# An antibody Fv against a TIGR02391 family protein

The target is a TIGR02391 family protein from Actinomycetes, possibly a single domain of it.

Target sequence: MVQGVGKIDPIANWASITDPKPVVEPDNVLGACDQILGRLEAMVAKAEAEAISLVGVEGMHPVVWGAAGRLWRDGHFRHAVAAAAESLVAALKARTGRNDVAETALWQEVFSERAPAPGKPRLRWPGPSNDREVKTMNDGLRQFAPGVQMTIRNSAAHGTAELEEQAALERLAALSLLASWVDDCELAMAPPADGVSP

Starting heavy and light variable domains: VH: EVQLQQSGPELVQPGASVKISCKTSGYFSNDPNVHWVKQSHGKSLEWIGGIKGFFGTTSYKQSFKDKATLTVDKSSSTAYMELNSLTSEDSAVYYCATFRGLYWGQGTLVTVSA VL: DILLTQSPAILSVSPGERVSFSCRASQSVGSNLHWFQQRINGSPRLLIEYASNLVSGIPSRFSGSGSGTDFTLTINSVESEDIADYYCQQRRSNPITFGSGTKLEIK

Predicted structure:
Amino acid sequence: MVQGVGKIDPIANWASITDPKPVVEPDNVLGACDQILGRLEAMVAKAEAEAISLVGVEGMHPVVWGAAGRLWRDGHFRHAVAAAAESLVAALKARTGRNDVAETALWQEVFSERAPAPGKPRLRWPGPSNDREVKTMNDGLRQFAPGVQMTIRNSAAHGTAELEEQAALERLAALSLLASWVDDCELAMAPPADGVSP
Amino acid sequence: EVQLQQSGPELVQPGASVKISCKTSGYFSNDPNVHWVKQSHGKSLEWIGGIKGFFGTTSYKQSFKDKATLTVDKSSSTAYMELNSLTSEDSAVYYCATFRGLYWGQGTLVTVSA
Amino acid sequence: DILLTQSPAILSVSPGERVSFSCRASQSVGSNLHWFQQRINGSPRLLIEYASNLVSGIPSRFSGSGSGTDFTLTINSVESEDIADYYCQQRRSNPITFGSGTKLEIK
Repeated sequence: MVQGVGKIDPIANWASITDPKPVVEPDNVLGACDQILGRLEAMVAKAEAEAISLVGVEGMHPVVWGAAGRLWRDGHFRHAVAAAAESLVAALKARTGRNDVAETALWQEVFSERAPAPGKPRLRWPGPSNDREVKTMNDGLRQFAPGVQMTIRNSAAHGTAELEEQAALERLAALSLLASWVDDCELAMAPPADGVSP
Repeated sequence: EVQLQQSGPELVQPGASVKISCKTSGYFSNDPNVHWVKQSHGKSLEWIGGIKGFFGTTSYKQSFKDKATLTVDKSSSTAYMELNSLTSEDSAVYYCATFRGLYWGQGTLVTVSA
Repeated sequence: DILLTQSPAILSVSPGERVSFSCRASQSVGSNLHWFQQRINGSPRLLIEYASNLVSGIPSRFSGSGSGTDFTLTINSVESEDIADYYCQQRRSNPITFGSGTKLEIK
């Protein structure tokens, strides 16, 4: 529901903010106040609104916000964090095809320095492993990903205390960053051991 | 080994749309990360955008944000780029490539004729 | 946007000569600078990634050096099959950008 000038409901406007081809363009709008914020403000104001929407909690990685969003809007912050963390590890399981090990161990295995083996894929930052920047990201993710699982996911799932909104935001941000970096990684797989042809 | 096979050349009228396909094979993952590049006749390469196949997240060069739409069909390991509202300035060869540039499609010539 | 300036626009050399291609970035890209070859009617072919890493299957006569803003691709003994356009690319920040290219010709 459009309310007066100046406020955008991020959920109601998500499609228009993320739509690559907006068709509505109030010229300077506003003047006529119903416009929209004036469409116009045009490339600048629209870009600013999109940036604001994308930087807030609803702009987090889809794996995180897709799981957390409803719980967050209902004020269930600890459960929102737990749901987001659970969604992220489920995505890792789906991407790797691995359901045979505990979740912290899976994070440790995918970022391990060991080469991929049949049924044991790895996640790697894109680029040659001897490049200093690539090595730094691989080494960092090897520590960060299990750490996030151990500290954020396990405590949110097993704790009983409510979590204040600011603390929950910090945890969602960490989960979102991990999700984004995992999304940037390449999946390194060994060929199938049995050499299945066609 | 790894191959990126693009759809064939397109001759289209101004204002039309075209959808170019890029089928990956031999890639070890069913979630290809694909980038699209434009090369106008006699000119350099220009990055259009990329799509990460597992979650479908896209990034675009600003000048292509309203021109191109990138999608992926995971079940067929095929990436797509749709170009809309074509003008003569869109006439070019379009390539798909893997993120690091180790593998490239053969290119798709799009010609927009008056 | 990071501008990549390649020079010269054309290199004309005899077979067996050593040749160097220059790429200068408008701001630091660290080592995230890559070199491509494109023969006439061909797709780009990655030669060097991350400034100096020779890609598997590329002849050892190709090498790359540099970091930050100044980068060089070198062919230490040019062969006739090396006739092509050569492009640098950065992936440090979006948008990904390419240089304008240097054409290699054989005299």

Numbering runs sequentially along each chain. All structures and binding changes here are computed, and none is measured at the bench.

In the starting design, heavy CDR-H2 lies against a largely helical patch of the target. Heavy Phe54 rests on Ala94 and Arg95, heavy Phe55 sits among His61, Val63, Ala91 and Asp183, and heavy Lys52 forms a salt bridge with Asp184. CDR-H3 and the light chain meet the target stretch from Pro126 to Val134, with heavy Arg100 also reaching Glu186.

Each design is compared with the parent sequence, the best one up to that point.

## The light chain near target Asp131

Light N53H + N94Y is predicted to be helpful. In CDR-L2, Asn53 touches target Pro128 and hydrogen-bonds to Asn130. Histidine keeps both contacts and adds a hydrogen bond to Asp131, while its ring lies against all three residues. Position 94, in CDR-L3, has no lasting target contact either way, so His53 is the likelier contributor. Both mutations enter the parent sequence.

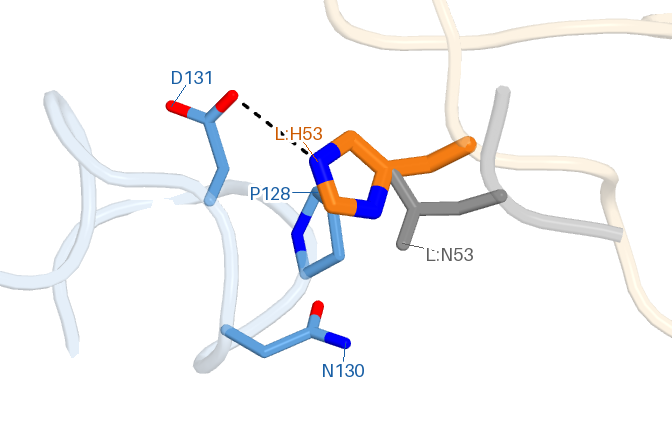
Light N53H beside target Pro128, Asn130 and Asp131, with the old side chain gray, the new one orange and target residues blue. These views use one predicted model apiece and draw its polar contacts as dashes; only those that persist from model to model count as bonds in the text.

Heavy V34M + light S31R is predicted to strengthen binding. In CDR-L1, Ser31 hydrogen-bonds to target Asp131. Arginine makes this a salt bridge, lies along Asp131 and Glu133, and retains a backbone hydrogen bond to Glu133. A positive charge plausibly suits these acidic neighbors. Heavy position 34 stays off the target, but the pose shifts and heavy Asn33 gains a hydrogen bond to the Asp184 backbone, so the credit is uncertain. Both mutations are kept.

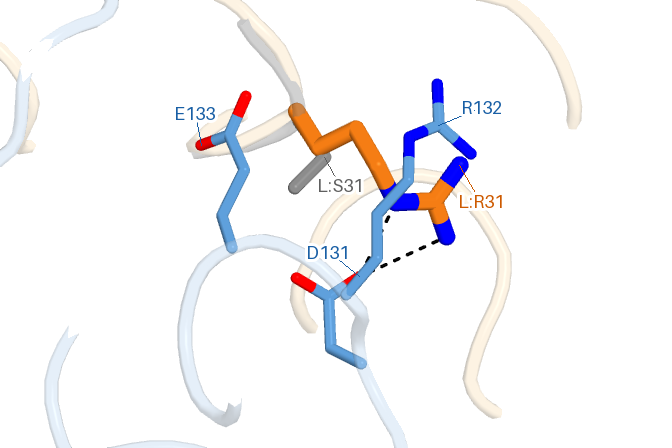
Light S31R with target Asp131, Arg132 and Glu133, the old binder laid onto the new pose.

## Heavy CDR-H1 and CDR-H3

Heavy F28P + light S93A + light I96V is predicted to be beneficial. In CDR-H1, Phe28 by now only grazes target Met189, Pro192 and Pro198, and proline just brushes Met189. Neither CDR-L3 position makes a stable contact. As the pose moves, heavy Ser29 settles against Leu187 and heavy Asn33 loses its bond to Asp184. These contacts do not clearly explain the gain. All three mutations carry forward, giving the parent sequence for what follows.

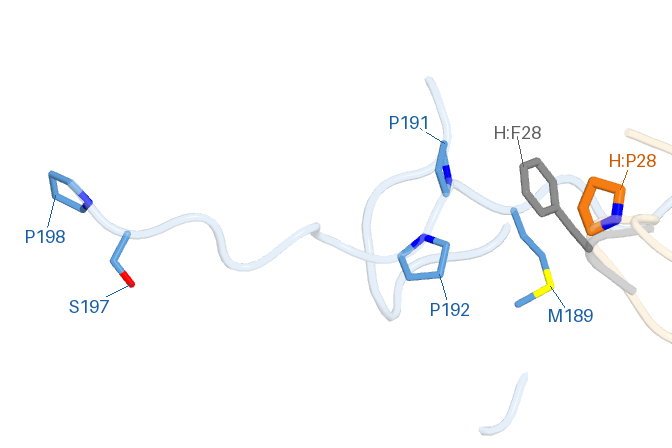
Heavy F28P near target Met189, Pro191, Pro192, Ser197 and Pro198.

Heavy P28I + R100T is predicted to be strongly deleterious. Arg100, in CDR-H3, lies across target Pro126 and Gly127 and forms a salt bridge with Glu186. Short, uncharged threonine reaches only Pro126. The pose shifts, and Ile28 has no persistent contact. Since Pro28 had little contact to lose, the missing arginine is the likelier cause. The parent sequence stands.

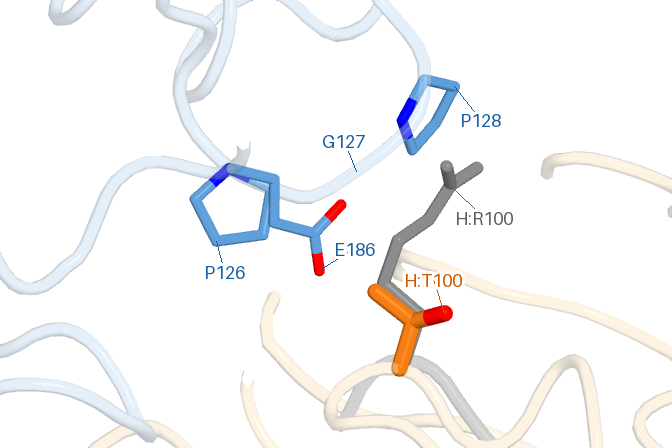
Heavy R100T with target Pro126, Gly127, Pro128 and Glu186.

Heavy P28M + R100H is predicted to weaken binding greatly, and is dropped. The model cannot place this antibody reliably, so its contacts are unknown. Histidine is shorter than arginine and mostly uncharged at neutral pH, making it a doubtful partner for target Glu186.

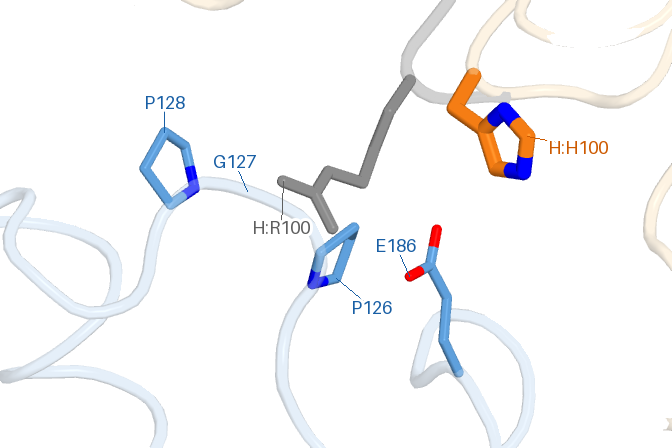
Heavy R100H with target Pro126, Gly127, Pro128 and Glu186.

## Around the target's Pro126–Asp131 loop

Light G30E + Y50G is predicted to be very harmful. In CDR-L2, Tyr50 covers target Gly127, Pro128, Asp131 and Val134, whereas glycine scarcely reaches Asp131. Glu30 meanwhile puts a negative charge beside target Glu133, which Gly30 only skimmed. Several heavy-chain contacts rearrange too. Lost packing and charge repulsion could both contribute, and neither mutation is kept.

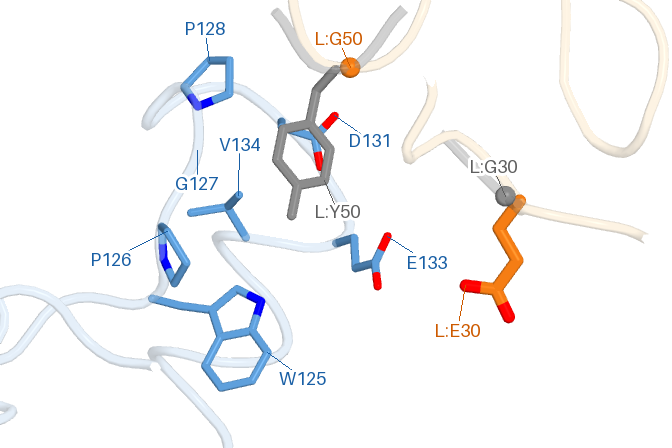
Light Y50G and G30E with target Trp125 to Pro128, Asp131, Glu133 and Val134.

Heavy R100N + light E49I is predicted to weaken binding sharply. No trustworthy pose emerges. In the parent sequence, which is retained, the light framework residue Glu49 rests on target Gly127 and Pro128, so both mutations affect residues touching the same loop. Asparagine cannot form the salt bridge to Glu186, though Ile49 may share the blame.

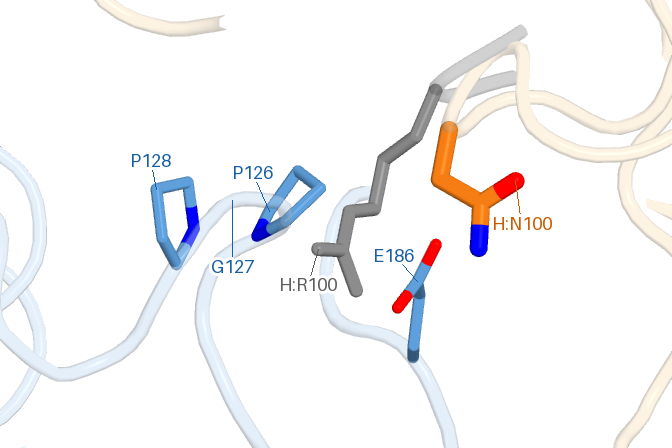
Heavy R100N laid onto the parent's pose, with target Pro126, Gly127, Pro128 and Glu186.

## CDR-H2 and the light-chain loops

Heavy F55Y + light V29L is predicted to be neutral. Tyrosine keeps the contacts of Phe55 with target His61 and Val63 but gives up Ala91 and Asp183. Light Leu29 just reaches Glu133, where valine had no regular contact. The full packing of Phe55 thus seems dispensable. With no gain, the parent sequence stays.

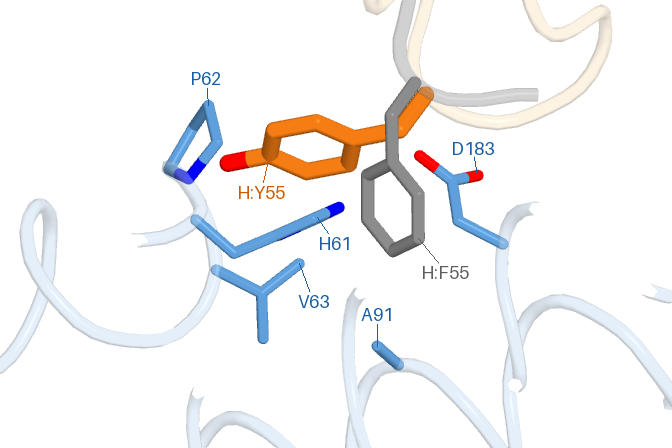
Heavy F55Y among target His61, Pro62, Val63, Ala91 and Asp183.

Heavy F54Q + light Y50N is predicted to be highly deleterious, and is discarded. Gln54 still touches target Arg95 and hydrogen-bonds to it, but leaves Ala94. Asn50 hydrogen-bonds to Asp131 and keeps Pro128, but loses Gly127 and Val134. Light Arg31 also stops packing against Asp131 and Arg132. The new hydrogen bonds apparently cannot replace two aromatic surfaces, although the cost cannot be divided between them.

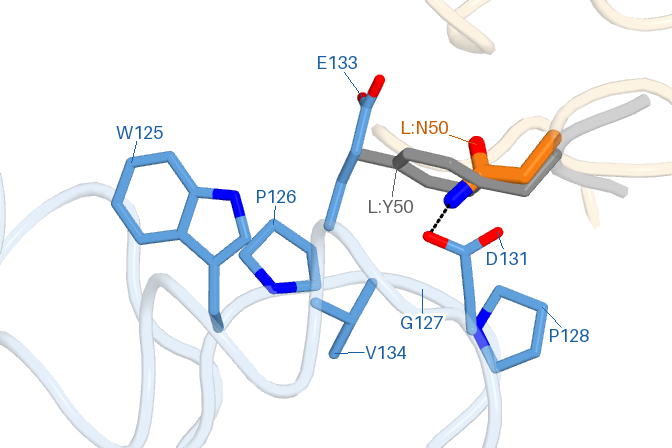
Light Y50N with target Trp125 to Pro128, Asp131, Glu133 and Val134.

Heavy F55L + R100L is predicted to do great harm, and is not kept. The modelled placement is too uncertain to read. Leucine at 100 offers nonpolar bulk but no charge for target Glu186. Given the tolerance of Tyr55 and the other losses involving Arg100, the arginine is again the main suspect.

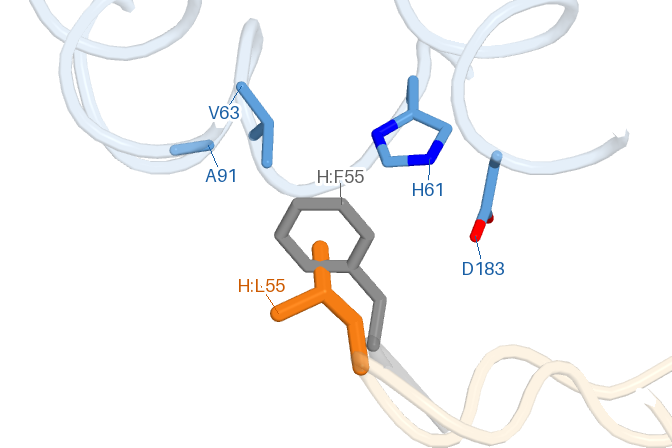
Heavy F55L laid onto the parent's pose, with target His61, Val63, Ala91 and Asp183.

Heavy F55S + light Y50F is predicted to be harmless, though no improvement. Phe50 covers the same four target residues as tyrosine, suggesting that the ring matters and the hydroxyl does not. Ser55 trades the packing of phenylalanine for a hydrogen bond to target Asp183, and heavy Thr57 loses touch with Pro62. The parent sequence is unchanged.

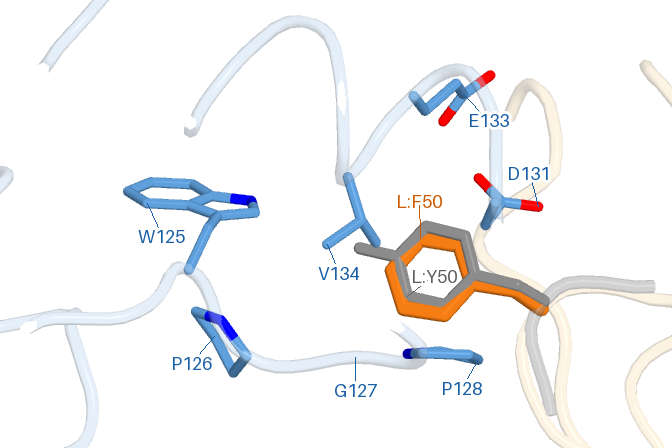
Light Y50F with target Trp125 to Pro128, Asp131, Glu133 and Val134.

For heavy P28L + heavy F55S + light R91K, the predicted effect is neutral. Ser55 again bonds to target Asp183 in place of the ring's packing. Leu28 rests more fully on Met189, while heavy Ser29 leaves Leu187. In CDR-L3, Lys91 loses the faint contact arginine had with Pro126. These positions appear to have some latitude, but none of the mutations is adopted.

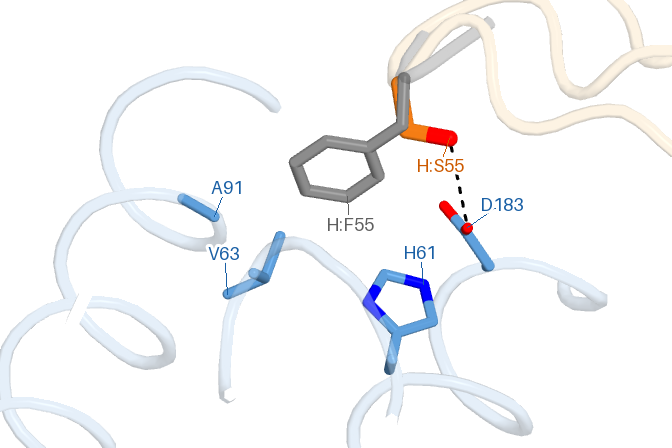
Heavy F55S with target His61, Val63, Ala91 and Asp183.

## CDR-L1 and its neighbors

Heavy S29H + light G30R + light R31H is predicted to weaken binding severely. His29 touches target Leu187 as serine did. The pose shifts, however, and neither Arg30 nor His31 holds onto the target. Gone are the salt bridge from Arg31 to Asp131 and its contacts with Arg132 and Glu133. An arginine one position earlier does not appear to substitute, and the parent sequence remains.

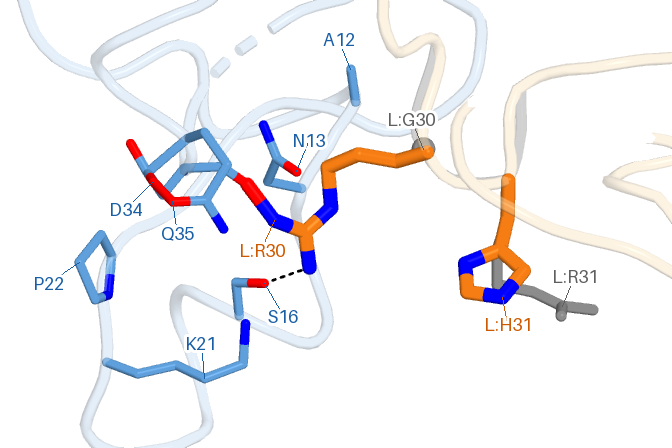
Light R31H and G30R, the old binder laid onto the new pose, with target Ala12, Asn13, Ser16, Lys21, Pro22, Asp34 and Gln35.

Light R31F + Y50P is predicted to be very harmful, and is set aside. Both positions lose their hold on the target's Asp131 region. The antibody shifts, and heavy Tyr27 picks up contacts with Glu186 that do not compensate. Phenylalanine cannot pair with an acid, and proline lacks a broad aromatic face and may distort CDR-L2, so either could be responsible.

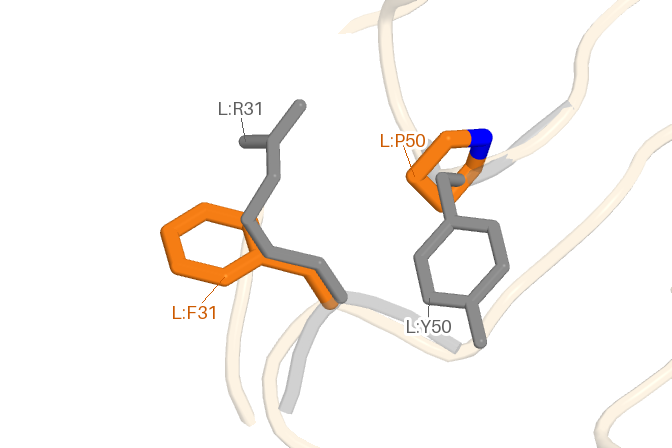
Light Y50P and R31F, the old binder laid onto the new pose, with no target residue near enough to draw.

## The whole interface

The best design carries heavy F28P + V34M and light S31R + N53H + S93A + N94Y + I96V. It is predicted to bind far better than the starting design, with a confidently modelled interface.

Its sequence: VH: EVQLQQSGPELVQPGASVKISCKTSGYPSNDPNMHWVKQSHGKSLEWIGGIKGFFGTTSYKQSFKDKATLTVDKSSSTAYMELNSLTSEDSAVYYCATFRGLYWGQGTLVTVSA VL: DILLTQSPAILSVSPGERVSFSCRASQSVGRNLHWFQQRINGSPRLLIEYASHLVSGIPSRFSGSGSGTDFTLTINSVESEDIADYYCQQRRAYPVTFGSGTKLEIK

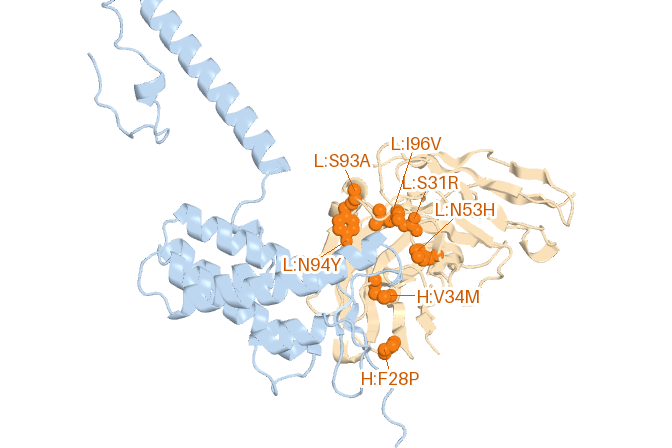
The final complex, with the target pale blue, the binder pale orange and side chains that differ from the start as orange spheres.

The predictions favor a binder that grips the target's Pro126–Val134 stretch with both chains. They favor arginine at heavy 100, spanning Pro126 and Gly127 and pairing with Glu186, and an aromatic ring, Tyr or Phe, at light 50. Around Asp131, they favor arginine at light 31 and histidine at light 53. Because mutations always come in groups, these assignments are inferences.

On the helical patch, the favored design keeps heavy Phe54 against Ala94 and Arg95, along with heavy Lys52 and Thr57, whose contacts with Asp184 and Asp183 go untested. Heavy 55 accepts Phe, Tyr or Ser, and heavy 28 also seems flexible. The predictions argue against replacing heavy Arg100, removing the ring at light 50, putting His or Phe at light 31 and, more tentatively, placing an acid beside target Glu133.